# Substitutions in a minibinder against a RelE/ParE family toxin

The target was a type II toxin-antitoxin system RelE/ParE family toxin from *Litoribacter ruber*.

Target sequence: MNFRLEFTGEARLDIQDSFNWYNLRKAGLGNDFVLCIESAINQILRDPMHCSPQFKDVRRKLVKRFPFHIVYILRDSLILIIGVFHTSRAPEAWVKRVKRMRD

Starting binder sequence: MNERLLRLADAAFNFAKAAPKAGDKDLLEKKVRAFQRYFMKSPPPSTPISTLISILRALWSLLVEFVQNGGSPEAFERYVEAVREIRRELR

Backbone model:
């Protein structure tokens, strides 16, 4: 079965915000960040069920080197990336985003 | 196809040409950042991560040049050109 992968608009802005933030700290650091994001996305695509569900059908993938996880859901053959959050953020941040999608 | 993006870029470009002062540079930077965010959301949901990363790099490079060169119309024009190239790839 081939999974289809999609990003919400909010997830894309999460990536952009962190990319810009890291580049402001040190030239090239944002590029390192998004390459690690790409690696994590590819791992999700190859084995989307590896990460166990947390809240309802929401799953989280840790990003190497950077203190972030990618929050996604599985629906049939769709992988939907709903956000990219710093690991220090409380779960309420992505829980609220999931609830808005269902409402 | 994305004529709204091109019209938005043209409007921001014309604003950049008209606003060389320091206060106007702050407003122009806000418009450039708003354009970046709008453009990041424009591609289809299925857009591959590699394409999103290419967009991020292009937008960052042009933002840095824009800020370092005092918000020149030439720097903003390169944003417009990058938009056109990326749109061509998405279709």
């Amino acid at each position: 079965m081939n999974f289809r992968l999609e990003f919400t608009g909010e997830a894309r802005l999460d990536i952009q915000d962190s990319f810009n933030w890291y580049n402001l700290r040190k030239a090239g650091l944002g590029n390192d960040f998004v390459l690690c994001i790409e690696s994590a996305i590819n791992q999700i695509l190859r084995d989307p069920m590896h990460c166990s569900p947390q809240f309802k059908d929401v799953r989280r993938k840790l990003v190497k080197r950077f203190p972030f996880h990618i929050v996604y859901i599985l629906r049939d053959s769709l992988i939907l990336i709903i956000g990219v959050f710093h690991t220090s953020r409380a779960p309420e941040a992505w829980v609220k985003r999931v609830k808005r999608m269902r409402d | 196809m994305n004529e709204r993006l091109l019209r938005l870029a043209d409007a921001a470009f014309n604003f950049a040409k008209a606003a060389p002062k320091a206060g106007d540079k702050d407003l122009l930077e806000k418009k450039v950042r708003a354009f970046q965010r709008y453009f990041m959301k424009s591609p289809p949901p299925s857009t591959p991560i590699s394409t999103l990363i290419s967009i991020l790099r292009a937008l960052w490079s042009l933002l840095v040049e824009f800020v370092q060169n005092g918000g020149s119309p030439e720097a903003f024009e390169r944003y417009v050109e990058a938009v056109r190239e990326i749109r061509r790839e998405l279709r």

All structures and binding outcomes described here were computed, not measured in experiments.

## 1. Candidate I49L

The first substitution, I49L, altered a residue on binder helix 3 that lay against target F7, E38 and I41. The prediction was a better binder, which became the working design. Leucine touched the same three residues, so the contacts did not explain the gain, although its different branching may have fitted this site better.

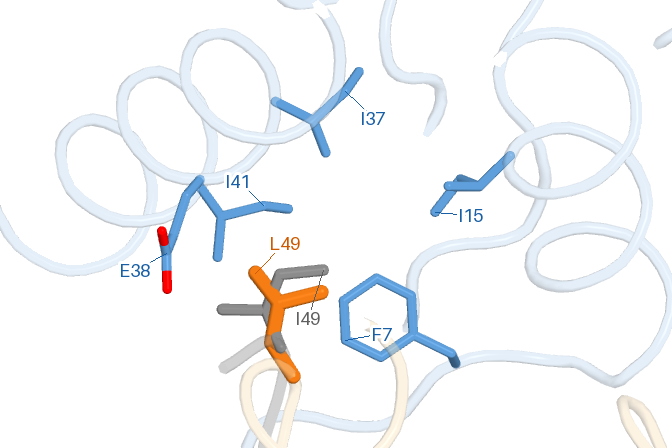
I49L beside target F7, I15, I37, E38 and I41, with the old side chain gray, the new one orange and target residues blue. In every panel, a dashed line is a polar contact in that particular model; the description keeps to bonds found in a majority of the models.

## 2. Candidate I53L

I53L made the same exchange one helical turn along, where isoleucine met target V34 and E38. Set against the working design, its predicted binding was far inferior. No reliable arrangement of the complex emerged, so a preference here for isoleucine's shape, branched close to the backbone, could only be inferred.

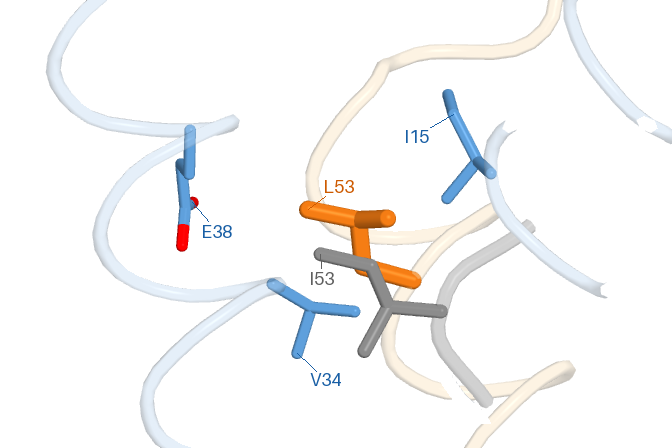
I53L with target V34, E38 and I15.

## 3. Candidate P45M/L52D

P45M/L52D replaced a loop proline, which touched target E6 and shared a backbone hydrogen bond with F7, and a helix 3 leucine resting on target F7 and R12. The candidate was expected to bind much more weakly, and it could not be placed on the target with confidence. Burying a charge beside an aromatic ring or loosening the loop could each have been responsible.

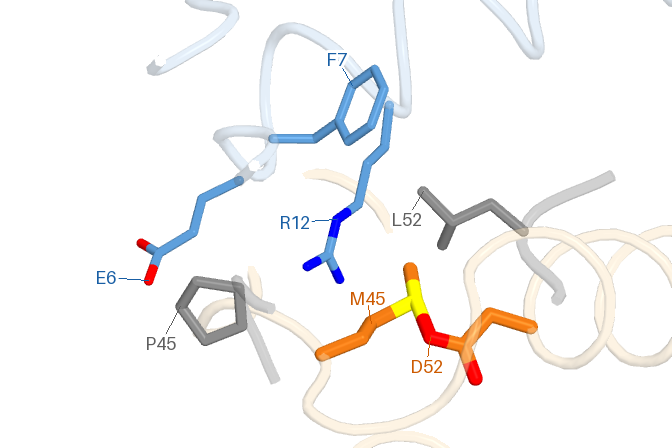
P45M/L52D laid onto the earlier design's pose, with target E6, F7 and R12.

## 4. Candidate Q36A/P43L

Q36A/P43L changed a helix 2 glutamine that grazed target Q16 and a loop proline whose backbone hydrogen-bonded to target R12. The result was a better predicted binder, and both substitutions were carried forward.

Binder A36 formed a backbone hydrogen bond to target Q16, while L43 kept the bond to R12 and also packed against it. Binder M40 gained a backbone bond to target R12 but lost its packing with L13, and binder P44 lost a bond to R12. The backbone may have settled more favorably, but neither substitution could be credited alone.

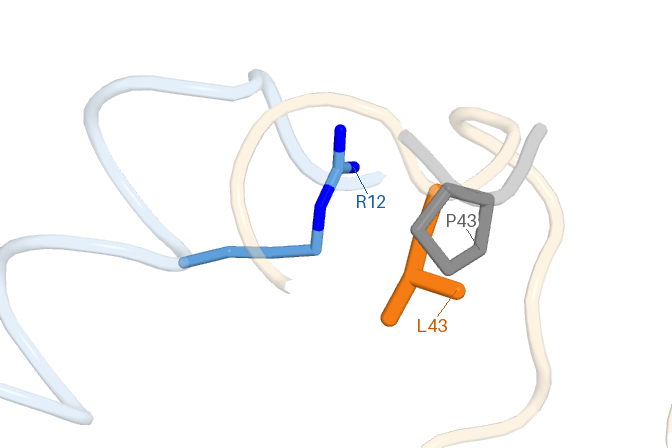
P43L with target R12.

## 5. Candidate L52I/L56I

L52I/L56I exchanged two helix 3 leucines, the first contacting target F7 and R12, the second Q16 and F19. Computed binding was about level with that of the working design, which was retained. Both isoleucines preserved those contacts, and binder I56 also reached target I15. Binder M40 and P44 recovered their lost contacts, while A36 lost its hydrogen bond, so small gains and losses may have cancelled.

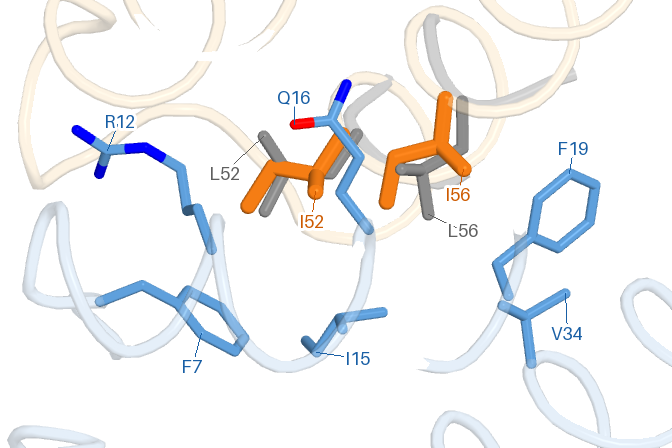
L52I/L56I with target F7, R12, I15, Q16, F19 and V34.

## 6. Candidate K41L/W60K

K41L/W60K replaced a helix 2 lysine, which touched target G9 and L13 and bonded through its backbone to R12, and a helix 3 tryptophan covering target F19, N20, N23 and L24. Much weaker binding was expected than for the working design. Binder L41 kept the lysine's contacts, whereas K60 reached only target F19 and N23. Losing the broad aromatic ring seemed the likelier cause, though the pairing left this unproven.

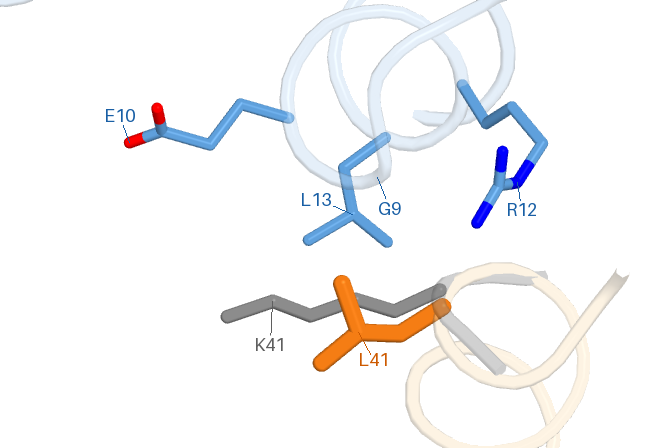
K41L with target G9, E10, R12 and L13.

## 7. Candidate W60A

W60A alone removed the ring that spanned target F19, N20, N23 and L24. It gave a worse predicted binder. Alanine retained only the contact with F19, suggesting that a methyl group could not replace tryptophan's coverage of this partly hydrophobic, partly polar surface.

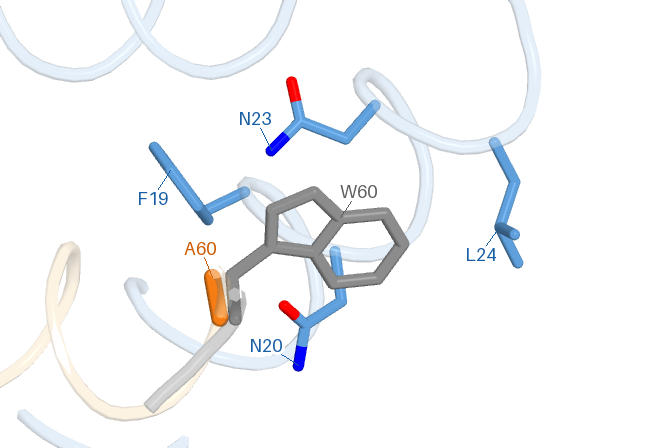
W60A with target F19, N20, N23 and L24.

## 8. Candidate A36H/R37P

A36H/R37P altered neighbors on helix 2: the alanine bonded to target Q16, and an arginine that lay against target L13 and formed a salt bridge with D17. Modelled binding proved far inferior to that of the working design. Histidine only brushed Q16, and proline only brushed L13 and Q16. The salt bridge was gone, and proline, lacking a backbone amide hydrogen, may also have distorted the helix. Histidine's share could not be separated.

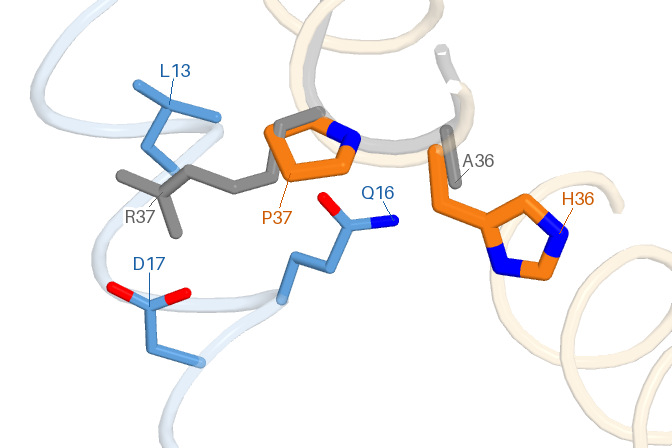
A36H/R37P with target L13, Q16 and D17.

## 9. Candidate L59I

L59I changed a helix 3 residue in marginal contact with target Q16. The variant was expected to bind more weakly than the working design. Isoleucine remained just as peripheral, but binder A36 lost its hydrogen bond to Q16, hinting at an indirect effect on how the binder's helices sat together.

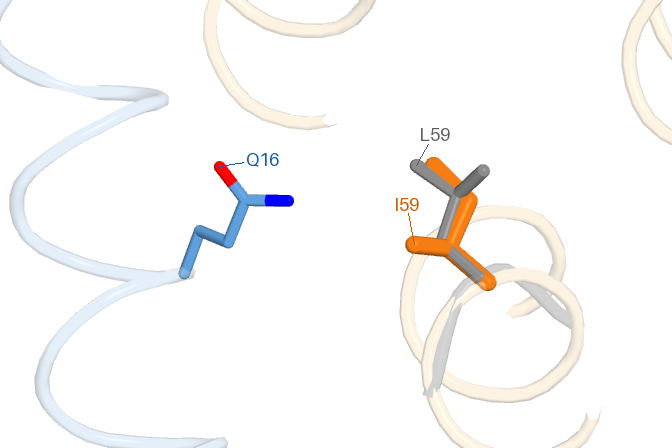
L59I with target Q16.

## 10. Candidate L49W/W60T

L49W/W60T enlarged the residue facing target F7, E38 and I41 and shrank the one covering target F19, N20, N23 and L24. The prediction was a worse binder.

Binder W49 added contacts with target I15, V34 and I37, while binder I53 lost its packing against E38. Binder T60 touched target F19 and hydrogen-bonded to N20, but no longer reached N23 or L24. The new tryptophan may have crowded its neighbor, or simply failed to offset the loss at position 60.

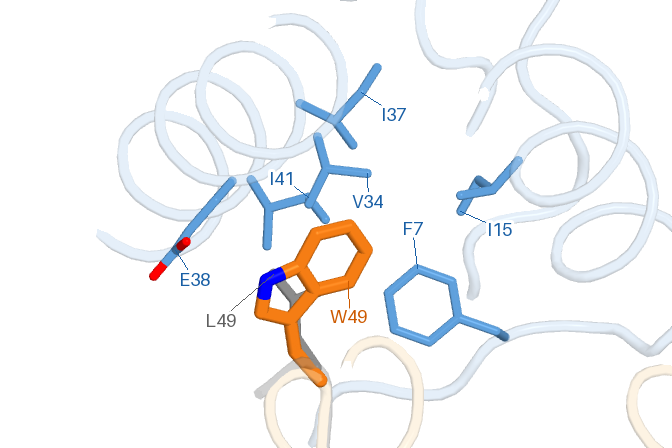
L49W with target F7, I15, V34, I37, E38 and I41.

## 11. Candidate R57W

R57W replaced a helix 3 arginine that hydrogen-bonded to target N31. Compared with the working design, its computed binding was far inferior. Yet tryptophan still bonded to N31 and packed against both N31 and F19, and binder M40 regained target L13. These contacts did not account for the decline; possibly the site favored a flexible, charged side chain over a rigid ring.

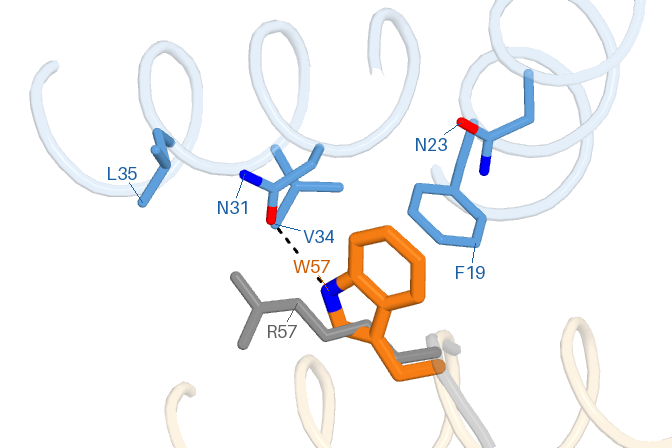
R57W with target F19, N23, N31, V34 and L35.

## 12. Candidate A36S/S46N

A36S/S46N changed the alanine whose backbone bonded to target Q16 and a loop serine that skimmed target L5 and E6. The candidate was expected to bind about as tightly as the working design and was not adopted. Binder S36 also hydrogen-bonded to Q16, and N46 stayed at the fringe, so the interface apparently changed little.

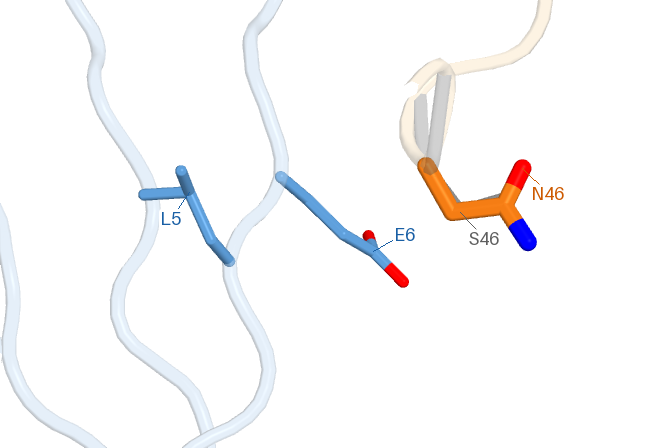
S46N with target L5 and E6.

## 13. Candidate K41L/L63K

K41L/L63K replaced the lysine beside target G9, R12 and L13, together with a leucine that had no persistent target contact. This yielded a better predicted binder, and both substitutions entered the working design.

Binder L41 kept the same packing and backbone hydrogen bond, and K63 formed no lasting contact, leaving the gain without a clear explanation. Leucine may have suited the nonpolar patch at target G9 and L13, or lysine may have helped indirectly. Neither substitution was tested alone.

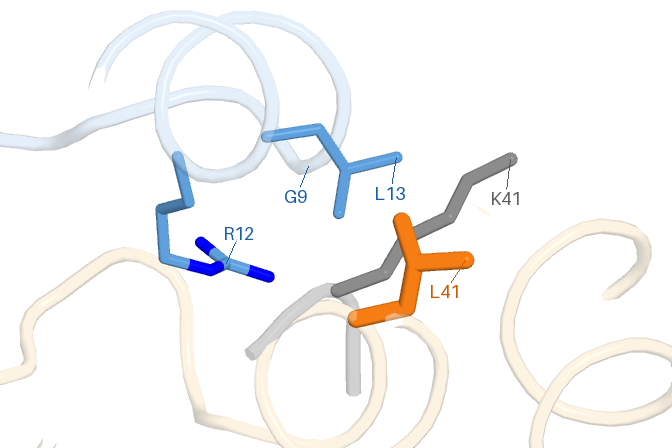
K41L with target G9, R12 and L13.

## 14. Candidate I53L/W60M

I53L/W60M altered the isoleucine against target V34 and E38 and the tryptophan over target F19, N20, N23 and L24. Predicted binding fell far below that of the new working design. Leucine kept both contacts, but methionine reached only F19 and N20. Both positions had already proved sensitive, so altered shape and reduced coverage may each have contributed.

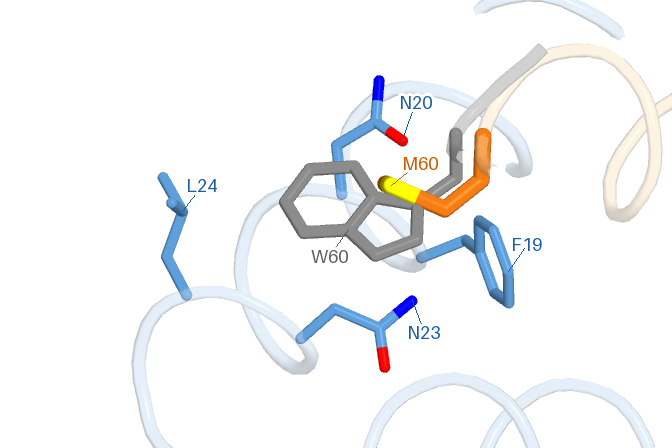
W60M with target F19, N20, N23 and L24.

## 15. Candidate L5Y/I53L

L5Y/I53L changed a binder helix 1 leucine without stable target contact and, again, the isoleucine facing target V34 and E38. Weaker binding was expected. Tyrosine did not engage the target, binder L53 retained both contacts, and binder M40 gained packing against target R12. The contacts offered no explanation, but every candidate carrying I53L had fared worse, consistent with a preference for isoleucine.

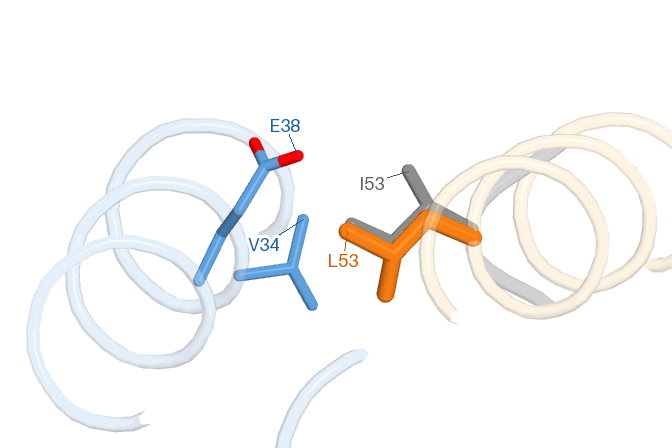
I53L with target V34 and E38.

## 16. Candidate L59M

L59M replaced the leucine that lightly touched target Q16. The computed outcome was a far worse binder. Methionine made no consistent target contact, but so small a loss hardly explained the result. Taken with L59I, it suggested that leucine here supported the binder's own packing.

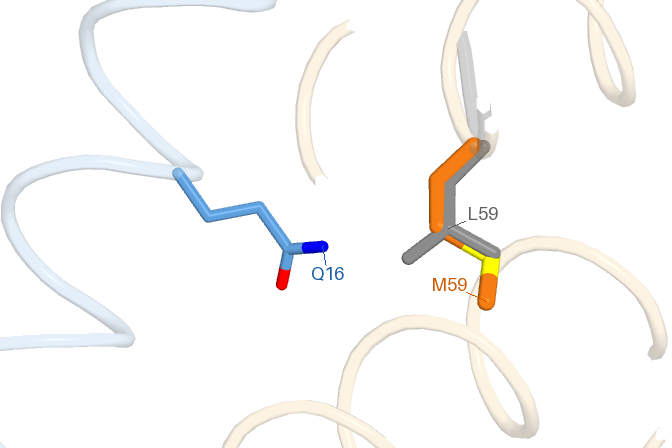
L59M with target Q16.

## The final design and what the predictions favored

Candidate 13 was the best overall. It carried Q36A/K41L/P43L/I49L/L63K, had a confidently modelled interface, and was predicted to bind far better than the starting design.

Final binder sequence: MNERLLRLADAAFNFAKAAPKAGDKDLLEKKVRAFARYFMLSLPPSTPLSTLISILRALWSLKVEFVQNGGSPEAFERYVEAVREIRRELR

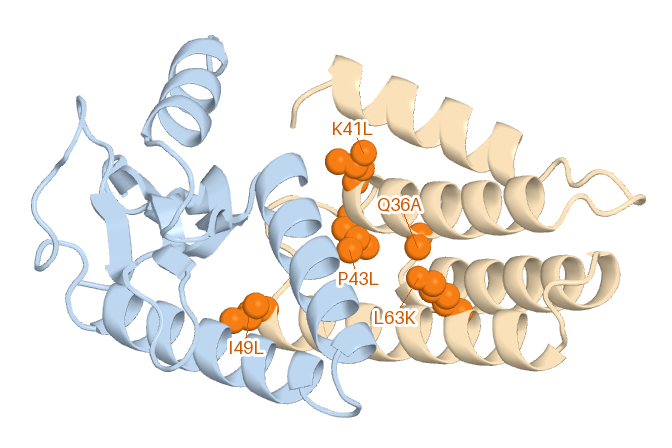
The final complex, with the target pale blue, the binder pale orange and side chains that differ from the start as orange spheres.

Along binder helix 3, the predictions favored a hydrophobic face: leucine at 49 against target F7, E38 and I41, isoleucine at 53 against V34 and E38, and tryptophan at 60 across F19, N20, N23 and L24. Binder positions 52 and 56 accepted a pair of either leucines or isoleucines, and arginine at 57 supplied a hydrogen bond to target N31.

On helix 2 and the loop, they favored a small residue at 36 beside target Q16 and arginine at 37 opposite target D17. The nonpolar binder residues M40, L41 and L43 held target R12 through backbone hydrogen bonds, and binder P45 paired with the backbone of target F7.

The predictions argued against shrinking binder W60, placing leucine at 53 or tryptophan at 57, and exchanging L59 for isoleucine or methionine. Proline at 37 and aspartate at 52 also appeared unfavorable, though each was seen only in a paired substitution. Additional contacts alone did not ensure better predicted binding.